The target is HypA, a bacterial hydrogenase maturation factor that helps deliver nickel to [NiFe] hydrogenases. The site takes in an exposed strand toward its C-terminus, the neighboring N-terminal helix, a short helical patch and a loop rich in hydrophobic side chains. The binder is a 68-residue minibinder. Every structure and outcome here is a model's prediction, plausible but untested by experiment.

Target sequence: MHELSLCNAIVDAVVKHAGGRPVTTVNLRVGRLRQVMPESLEFYFGFVAEGTVCEGARLEQEILPAKLGCSACGHQWEPEWPLFLCPSSDGMQVTVLSGDEFEVESIEIKEATDASPGSQSA

Starting binder: QNNVLKREKRGGLEILYLKLLKYPRPFDMVMSAIKEAQKKYAGDAKAYVEVNKKIYELYIFRIQYVPQ

Modelled complex:
């Protein structure tokens, strides 16, 4: 799965919720453990959005910190690199507490008007 | 499908807060591979660290292969 495929899925979902109205902003939450380059994601989003109600929309990305926990000893830490090994005990019973997100949180769209009942302009 | 949790209006815009559209792949495959490595290299932290690193390098390469 690559960033283009992710952007196709994002635009598809946003278009379905926009109800034919122009979208001005898409707000994403992206965890650091996903290792996504924001500029690359913006590029693919812009490409996929052409010809849809998302054309010209801003892609806002909130980067969420990584946090891991050791279920054996209870230690929690923010890894600099995604190493799933407890720095306190060398234990491998490590869980993700945060940083694995890839989610559409919200979209911003122009308010509905009553001028176009049932007609769509592509 | 209607995944709208909340609507707000602001200055000619409407903000739709969506039921979180989660996209777990391919990251969930990375975590499966990590768990397998933890079992296979139990008791050999040095080998595990190298395998953990390699799993992530393969993952990064697949998702950051940039078209021109």
């Amino acid at each position: 799965m690559h960033e283009l495929s992710l952007c196709n899925a994002i635009v598809d979902a946003v278009v379905k919720h926009a109800g034919g109205r122009p979208v001005t902003t898409v707000n994403l939450r992206v965890g650091r453990l996903r290792q996504v380059m924001p500029e690359s994601l913006e590029f693919y989003f812009g490409f996929v959005a052409e010809g849809t109600v998302c054309e010209g929309a801003r892609l806002e990305q909130e980067i969420l910190p990584a946090k891991l926990g050791c279920s054996a000893c209870g230690h929690q830490w923010e890894p600099e690199w995604p190493l799933f090994l407890c720095p306190s005990s060398d234990g491998m019973q490590v869980t993700v507490l945060s940083g694995d997100e890839f989610e559409v949180e919200s979209i911003e769209i122009k308010e509905a008007t009553d001028a176009s009942p049932g007609s769509q302009s592509a | 499908q209607n995944n709208v949790l909340k609507r707000e209006k602001r200055g000619g815009l409407e903000i739709l807060y969506l039921k979180l559209l989660k996209y777990p792949r391919p990251f969930d495959m990375v975590m499966s591979a990590i768990k397998e490595a933890q079992k296979k290299y139990a008791g050999d932290a040095k080998a595990y660290v190298e395998v953990n690193k390699k799993i992530y390098e393969l993952y990064i390469f697949r998702i950051q292969y940039v078209p021109q």

At the start, the binder's second strand pairs with the target strand around I107 and I109, while its two helices cover target L33 to Q35 and the loop around target F84. Each design is built on the template, meaning the best binder so far, and swaps always name binder residues.

The first design is F27->R, in the first helix, where the phenylalanine rests against target L33, R34 and D100. Relative to the template, the swap is predicted to make a far poorer binder. The model cannot place this variant reliably, so there are no new contacts to read. Probably the ring is needed to cover L33 and the aliphatic stem of R34, and arginine also brings a like charge close to R34.

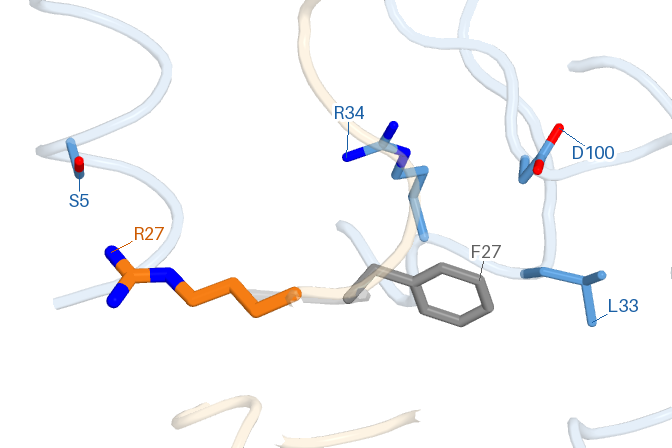
F27->R near target L33, R34 and D100, with the old side chain in gray, the new one in orange and target residues in blue. Here and below, any dashes link polar atoms that lie close in one sampled model; only those that persist from model to model count as bonds in the text.

P26->F + F27->R repeats that swap and also replaces the adjacent proline, which touches target M1. This variant is modelled as a far worse binder than the template, again without a trustworthy placement. An aromatic ring one position earlier apparently cannot stand in for F27.

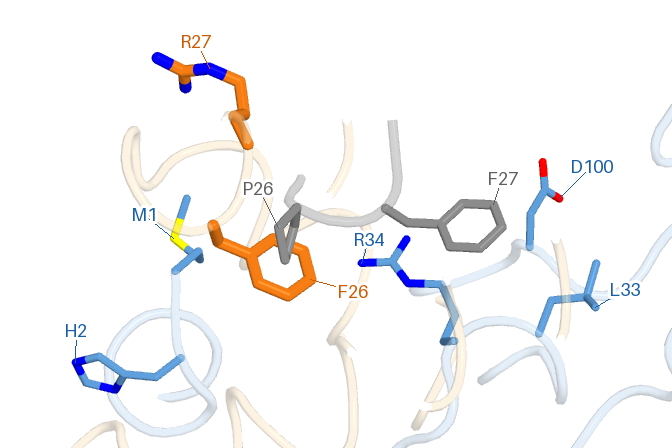
P26->F + F27->R laid onto the template's pose, with target M1, H2, L33, R34 and D100.

L21->K puts a charge in the third strand, where the leucine leans on target V104. The prediction flags a possible no-op for affinity, and the template stays. K21 finds no lasting partner, but binder P24 picks up target L6 and binder I63 makes a backbone hydrogen bond with target H2, which may offset the loss.

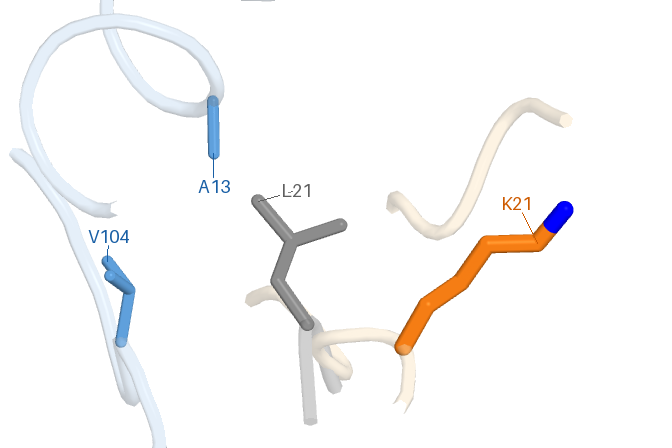
L21->K with target A13 and V104.

L21->I + Q64->A changes the same leucine and removes a second-helix glutamine that hydrogen bonds to the backbone of target Q35. Carrying both, the binder forms a predicted interaction that about matches the template's. I21 only grazes target F102 and E103, and A64 makes no consistent contact, so neither original side chain seems essential.

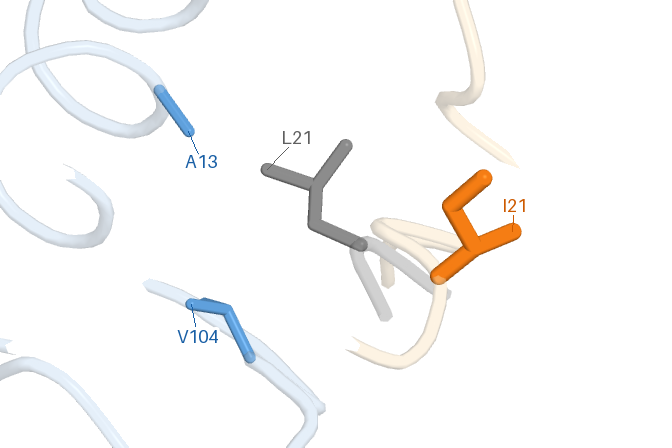
L21->I with target A13 and V104.

Next is E14->S + I63->V. Binder E14, in the second strand, has a salt bridge to target R21 and a backbone bond to target I109, while I63, in the second helix, brushes target M1, E3 and Q35. The computed binding outlook is likely negative. S14 keeps the backbone bond and adds a hydrogen bond to target E111, and V63 remains peripheral. Nearby, binder L21 takes over target A9 from Y23. The lost salt bridge is the natural suspect, though the swaps are not separated.

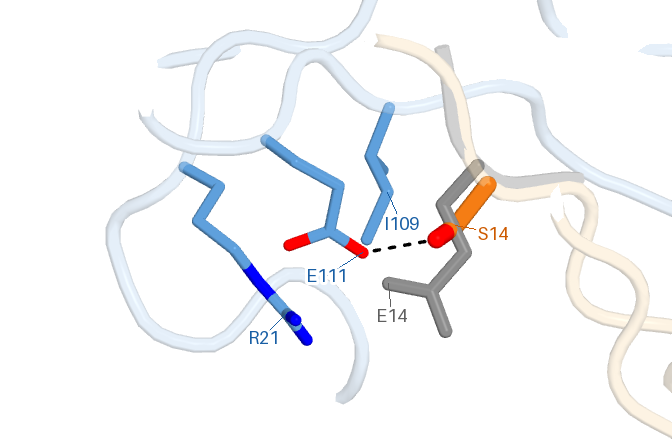
E14->S with target R21, I109 and E111.

Y23->P + N52->H alters two separate patches. Binder Y23, in a loop, lies against target L6, A9 and F102 and uses its backbone to bond with target R34 and F102. Binder N52, in the second helix, hydrogen bonds to the backbone of target P82 and F84. The pair is predicted to make the binder bind worse. H52 retains both bonds, whereas P23 still touches L6 and F102 but loses its backbone bonds. Proline has no amide hydrogen to donate, which plausibly explains the drop, although histidine may contribute.

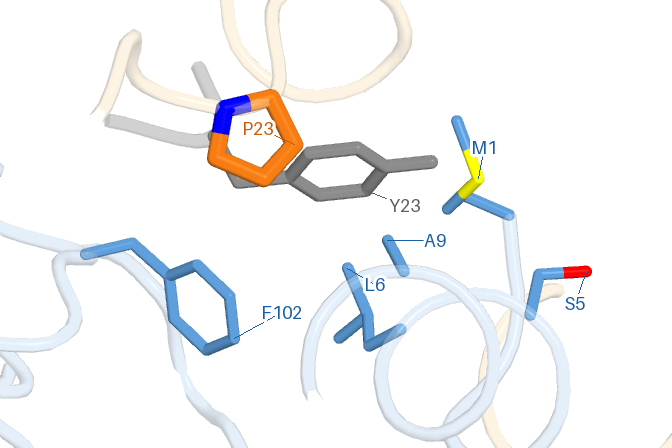
Y23->P with target L6, A9 and F102.

K22->I + Y48->F replaces a loop lysine that only skims target F102 and E103, plus a second-helix tyrosine that contacts target F84, L85 and M92 and hydrogen bonds to the F84 backbone. Relative to the template, this makes a better predicted binder, and it becomes the new template. I22 settles among target A9, I10, F102 and V104 and pairs with the F102 backbone, while binder K19 gains backbone bonds to target V104 and E105. F48 gives up the hydrogen bond, keeps its neighbors and adds target L83. My reading is that isoleucine fills the greasy groove between helix and strand and helps extend the sheet, but neither swap is tested alone.

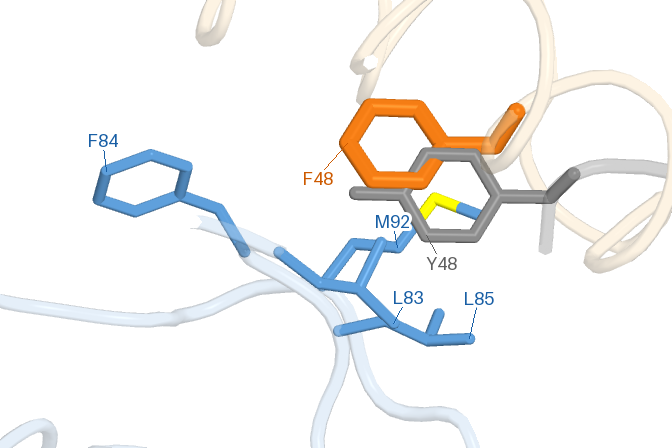
Y48->F with target L83, F84, L85 and M92.

P24->D changes a loop proline that makes only glancing contact with target R34. The variant is modelled as a better binder than the template and is carried forward. D24 forms a salt bridge with R34, hydrogen bonds to target H2 and sits against target L6. Binder Y59 and I60 also close onto target R34 and Q35, respectively. A short carboxylate probably suits this spot because it can reach both the arginine and the histidine.

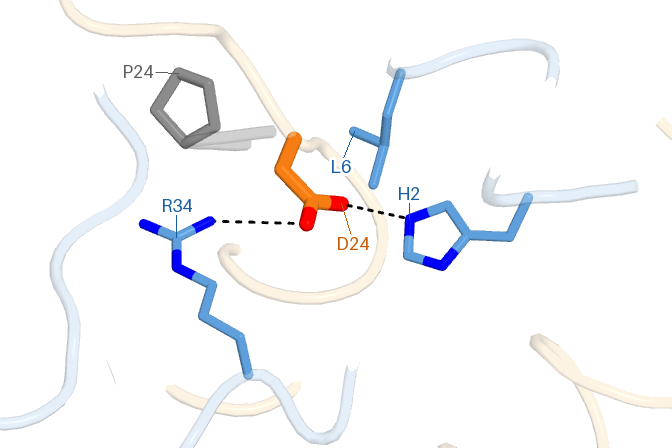
P24->D, with the old binder laid onto the new pose, beside target H2, L6 and R34.

N52->V + I63->L replaces the asparagine bonded to the backbone of target P82 and F84, and an isoleucine now resting on target H2 and Q35. The model flags a possible affinity loss. V52 keeps only the contact with target L83, L63 keeps only H2, and binder Q38 trades its bond to target F84 for one to target V94. Valine's side chain cannot hydrogen bond to the loop, which is a likely cost, though position 63 may share the blame.

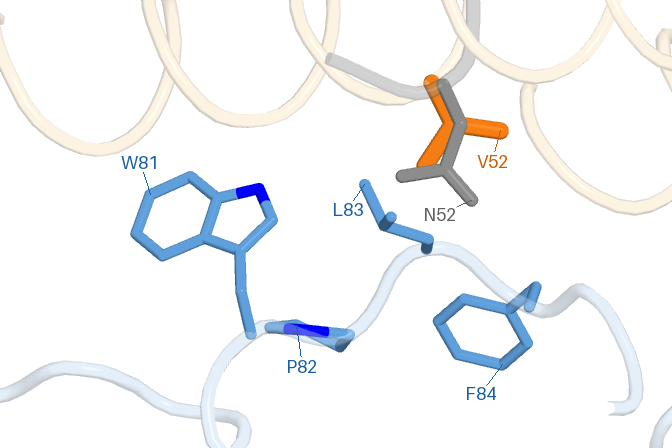
N52->V with target W81, P82, L83 and F84.

L20->P sits in the third strand, where leucine contacts target A13, H17 and V104 and pairs with the V104 backbone. With proline there, the computed interaction is weaker than the template's. P20 touches only target E103, and the neighboring binder K19 also loses its backbone bonds to target V104 and E105. Proline appears to unzip this stretch of sheet as well as removing a useful hydrophobic side chain.

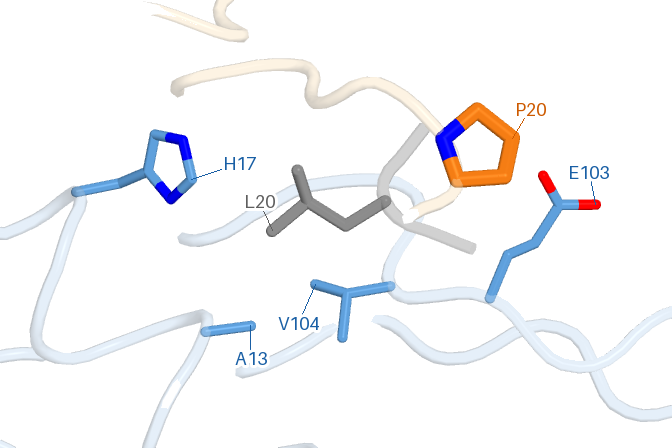
L20->P with target A13, H17, E103 and V104.

V30->F enlarges a first-helix valine that has no regular contact with the target. The predicted binding outlook is likely positive, and this becomes the template. F30 reaches target F84, joining binder M31, I34 and F48 around it. Binder Y56 loses its contact with F84 and its bond to target L33, and F48 lets go of target L83, so the new ring-to-ring contact presumably outweighs those losses.

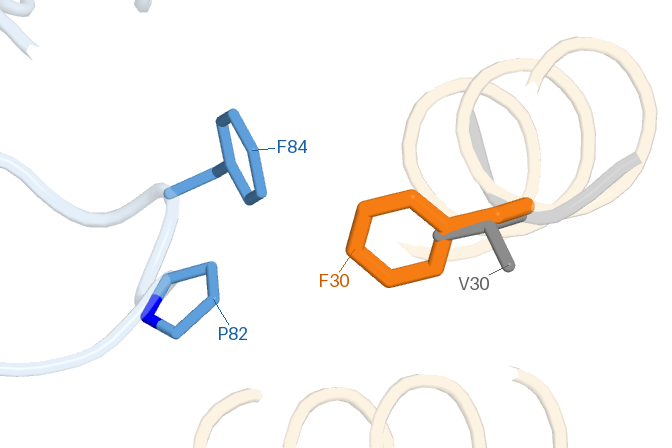
V30->F with target P82 and F84.

L21->K returns on this template, where the leucine now lies against target E103. The binder is expected to bind no differently, and the swap is not kept. K21 just brushes target F102 and E103, and binder L20 loses its side-chain contact with target V104. As before, position 21 seems to contribute little.

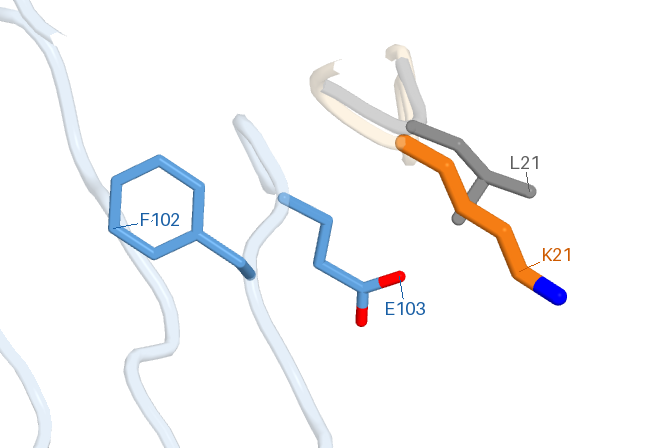
L21->K with target F102 and E103.

Q38->W replaces a first-helix glutamine that touches target M92 and hydrogen bonds to the backbone of target F84 and M92. Relative to the template, it makes an equivalent binder in the model, so glutamine stays. W38 keeps the F84 bond, loses the M92 bond and spreads over target F84, M92 and V94. That looks like an even trade of a hydrogen bond for nonpolar surface.

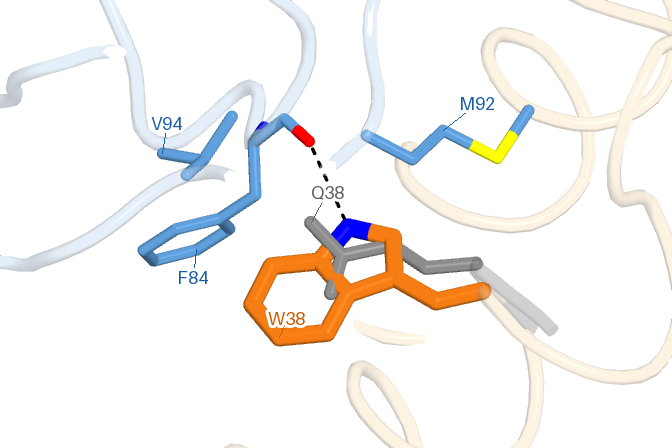
Q38->W with target F84, M92 and V94.

I15->P changes a second-strand residue lying alongside target E108. This variant is predicted to be about as good a binder as the template, which is retained. P15 makes faint contact with target I107 and E108, and binder R7 no longer sits near the like charge of target R21. Proline is probably tolerated because the backbone bonds to the target here come from binder E14 and L16, with none from position 15.

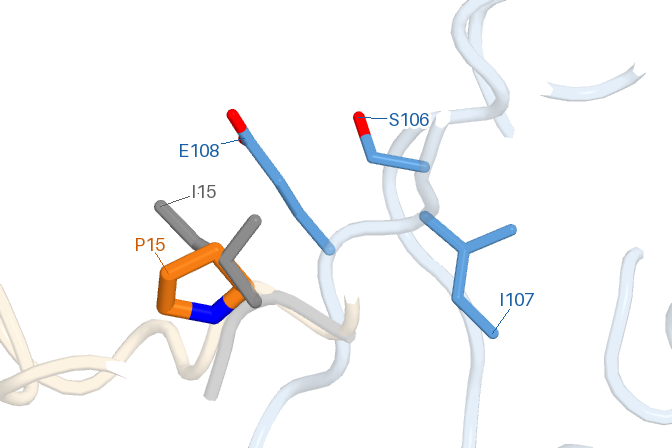
I15->P with target S106, I107 and E108.

A42->S + K53->V changes a loop alanine at the fringe of target M92 and a second-helix lysine resting on target W81. The prediction flags a possible no-op for affinity, and neither swap is kept. S42 stays marginal and V53 still meets W81, suggesting that this contact does not need lysine's charge.

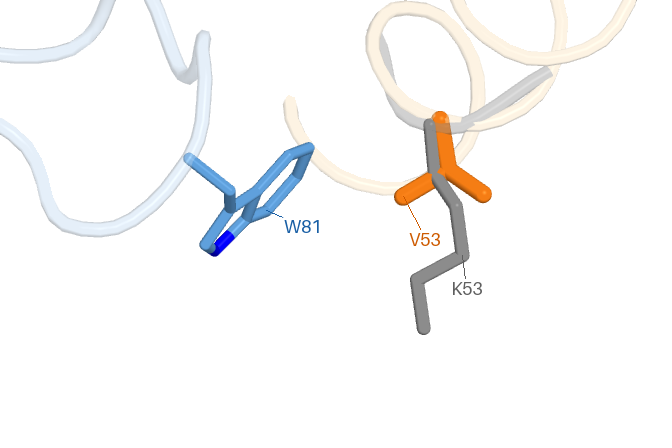
K53->V with target W81.

V66->I adds a carbon to a residue in the binder's tail that grazes target M1. Carrying it, the binder forms a modelled interaction that matches the template's, so valine stays. I66 has no persistent partner, and the position is probably too peripheral for so small a change to matter.

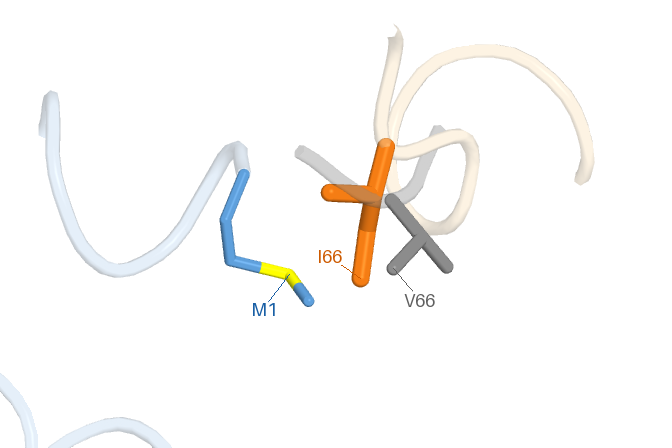
V66->I with target M1.

Y41->S shrinks a first-helix tyrosine that only lightly meets target M92. The binder is predicted to bind about the same, and the template stands. S41 sits against M92, while binder E14 loses some contact with target I109. The tyrosine ring seems to add little to the interface.

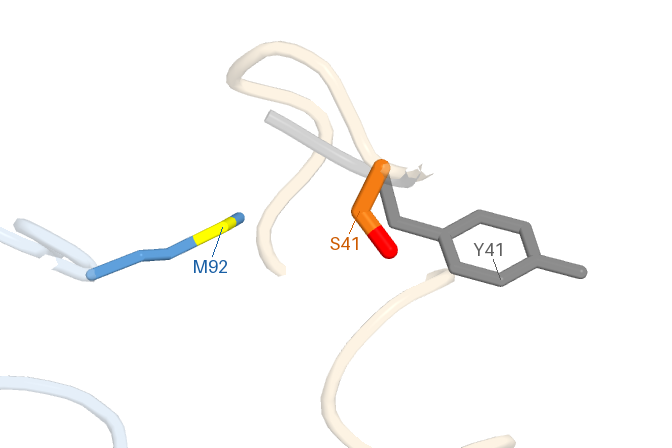
Y41->S with target M92.

The best design overall carries K22->I + P24->D + V30->F + Y48->F and is predicted to bind far better than the start, with a confidently modelled interface.

Final binder: QNNVLKREKRGGLEILYLKLLIYDRPFDMFMSAIKEAQKKYAGDAKAFVEVNKKIYELYIFRIQYVPQ

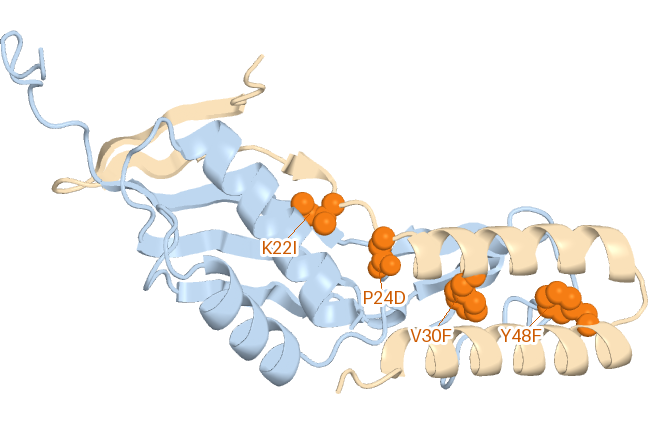
The whole final complex, with the target in pale blue, the binder in pale orange and the side chains that differ from the start as orange spheres.

The predictions favor a binder that pairs along the target strand from F102 to I109, using the backbone of binder positions 14, 16, 18, 19, 20 and 22, with aliphatic side chains at 20 and 22 tucked toward the target's first helix. Around target R34, they favor phenylalanine at binder 27 and aspartate at 24. Around target F84, they favor a hydrophobic collar that includes an aromatic ring at binder 30. Phenylalanine at 48, asparagine at 52 and an acid at 14 facing target R21 also look useful, though these, like isoleucine at 22, rest on paired swaps.

Avoid arginine at binder 27 and proline wherever the backbone bonds to the target, as at 20 and probably 23 in the starting binder. Binder positions 15, 21, 38, 41, 42, 53, 64 and 66 accept the swaps tried with little change in predicted binding.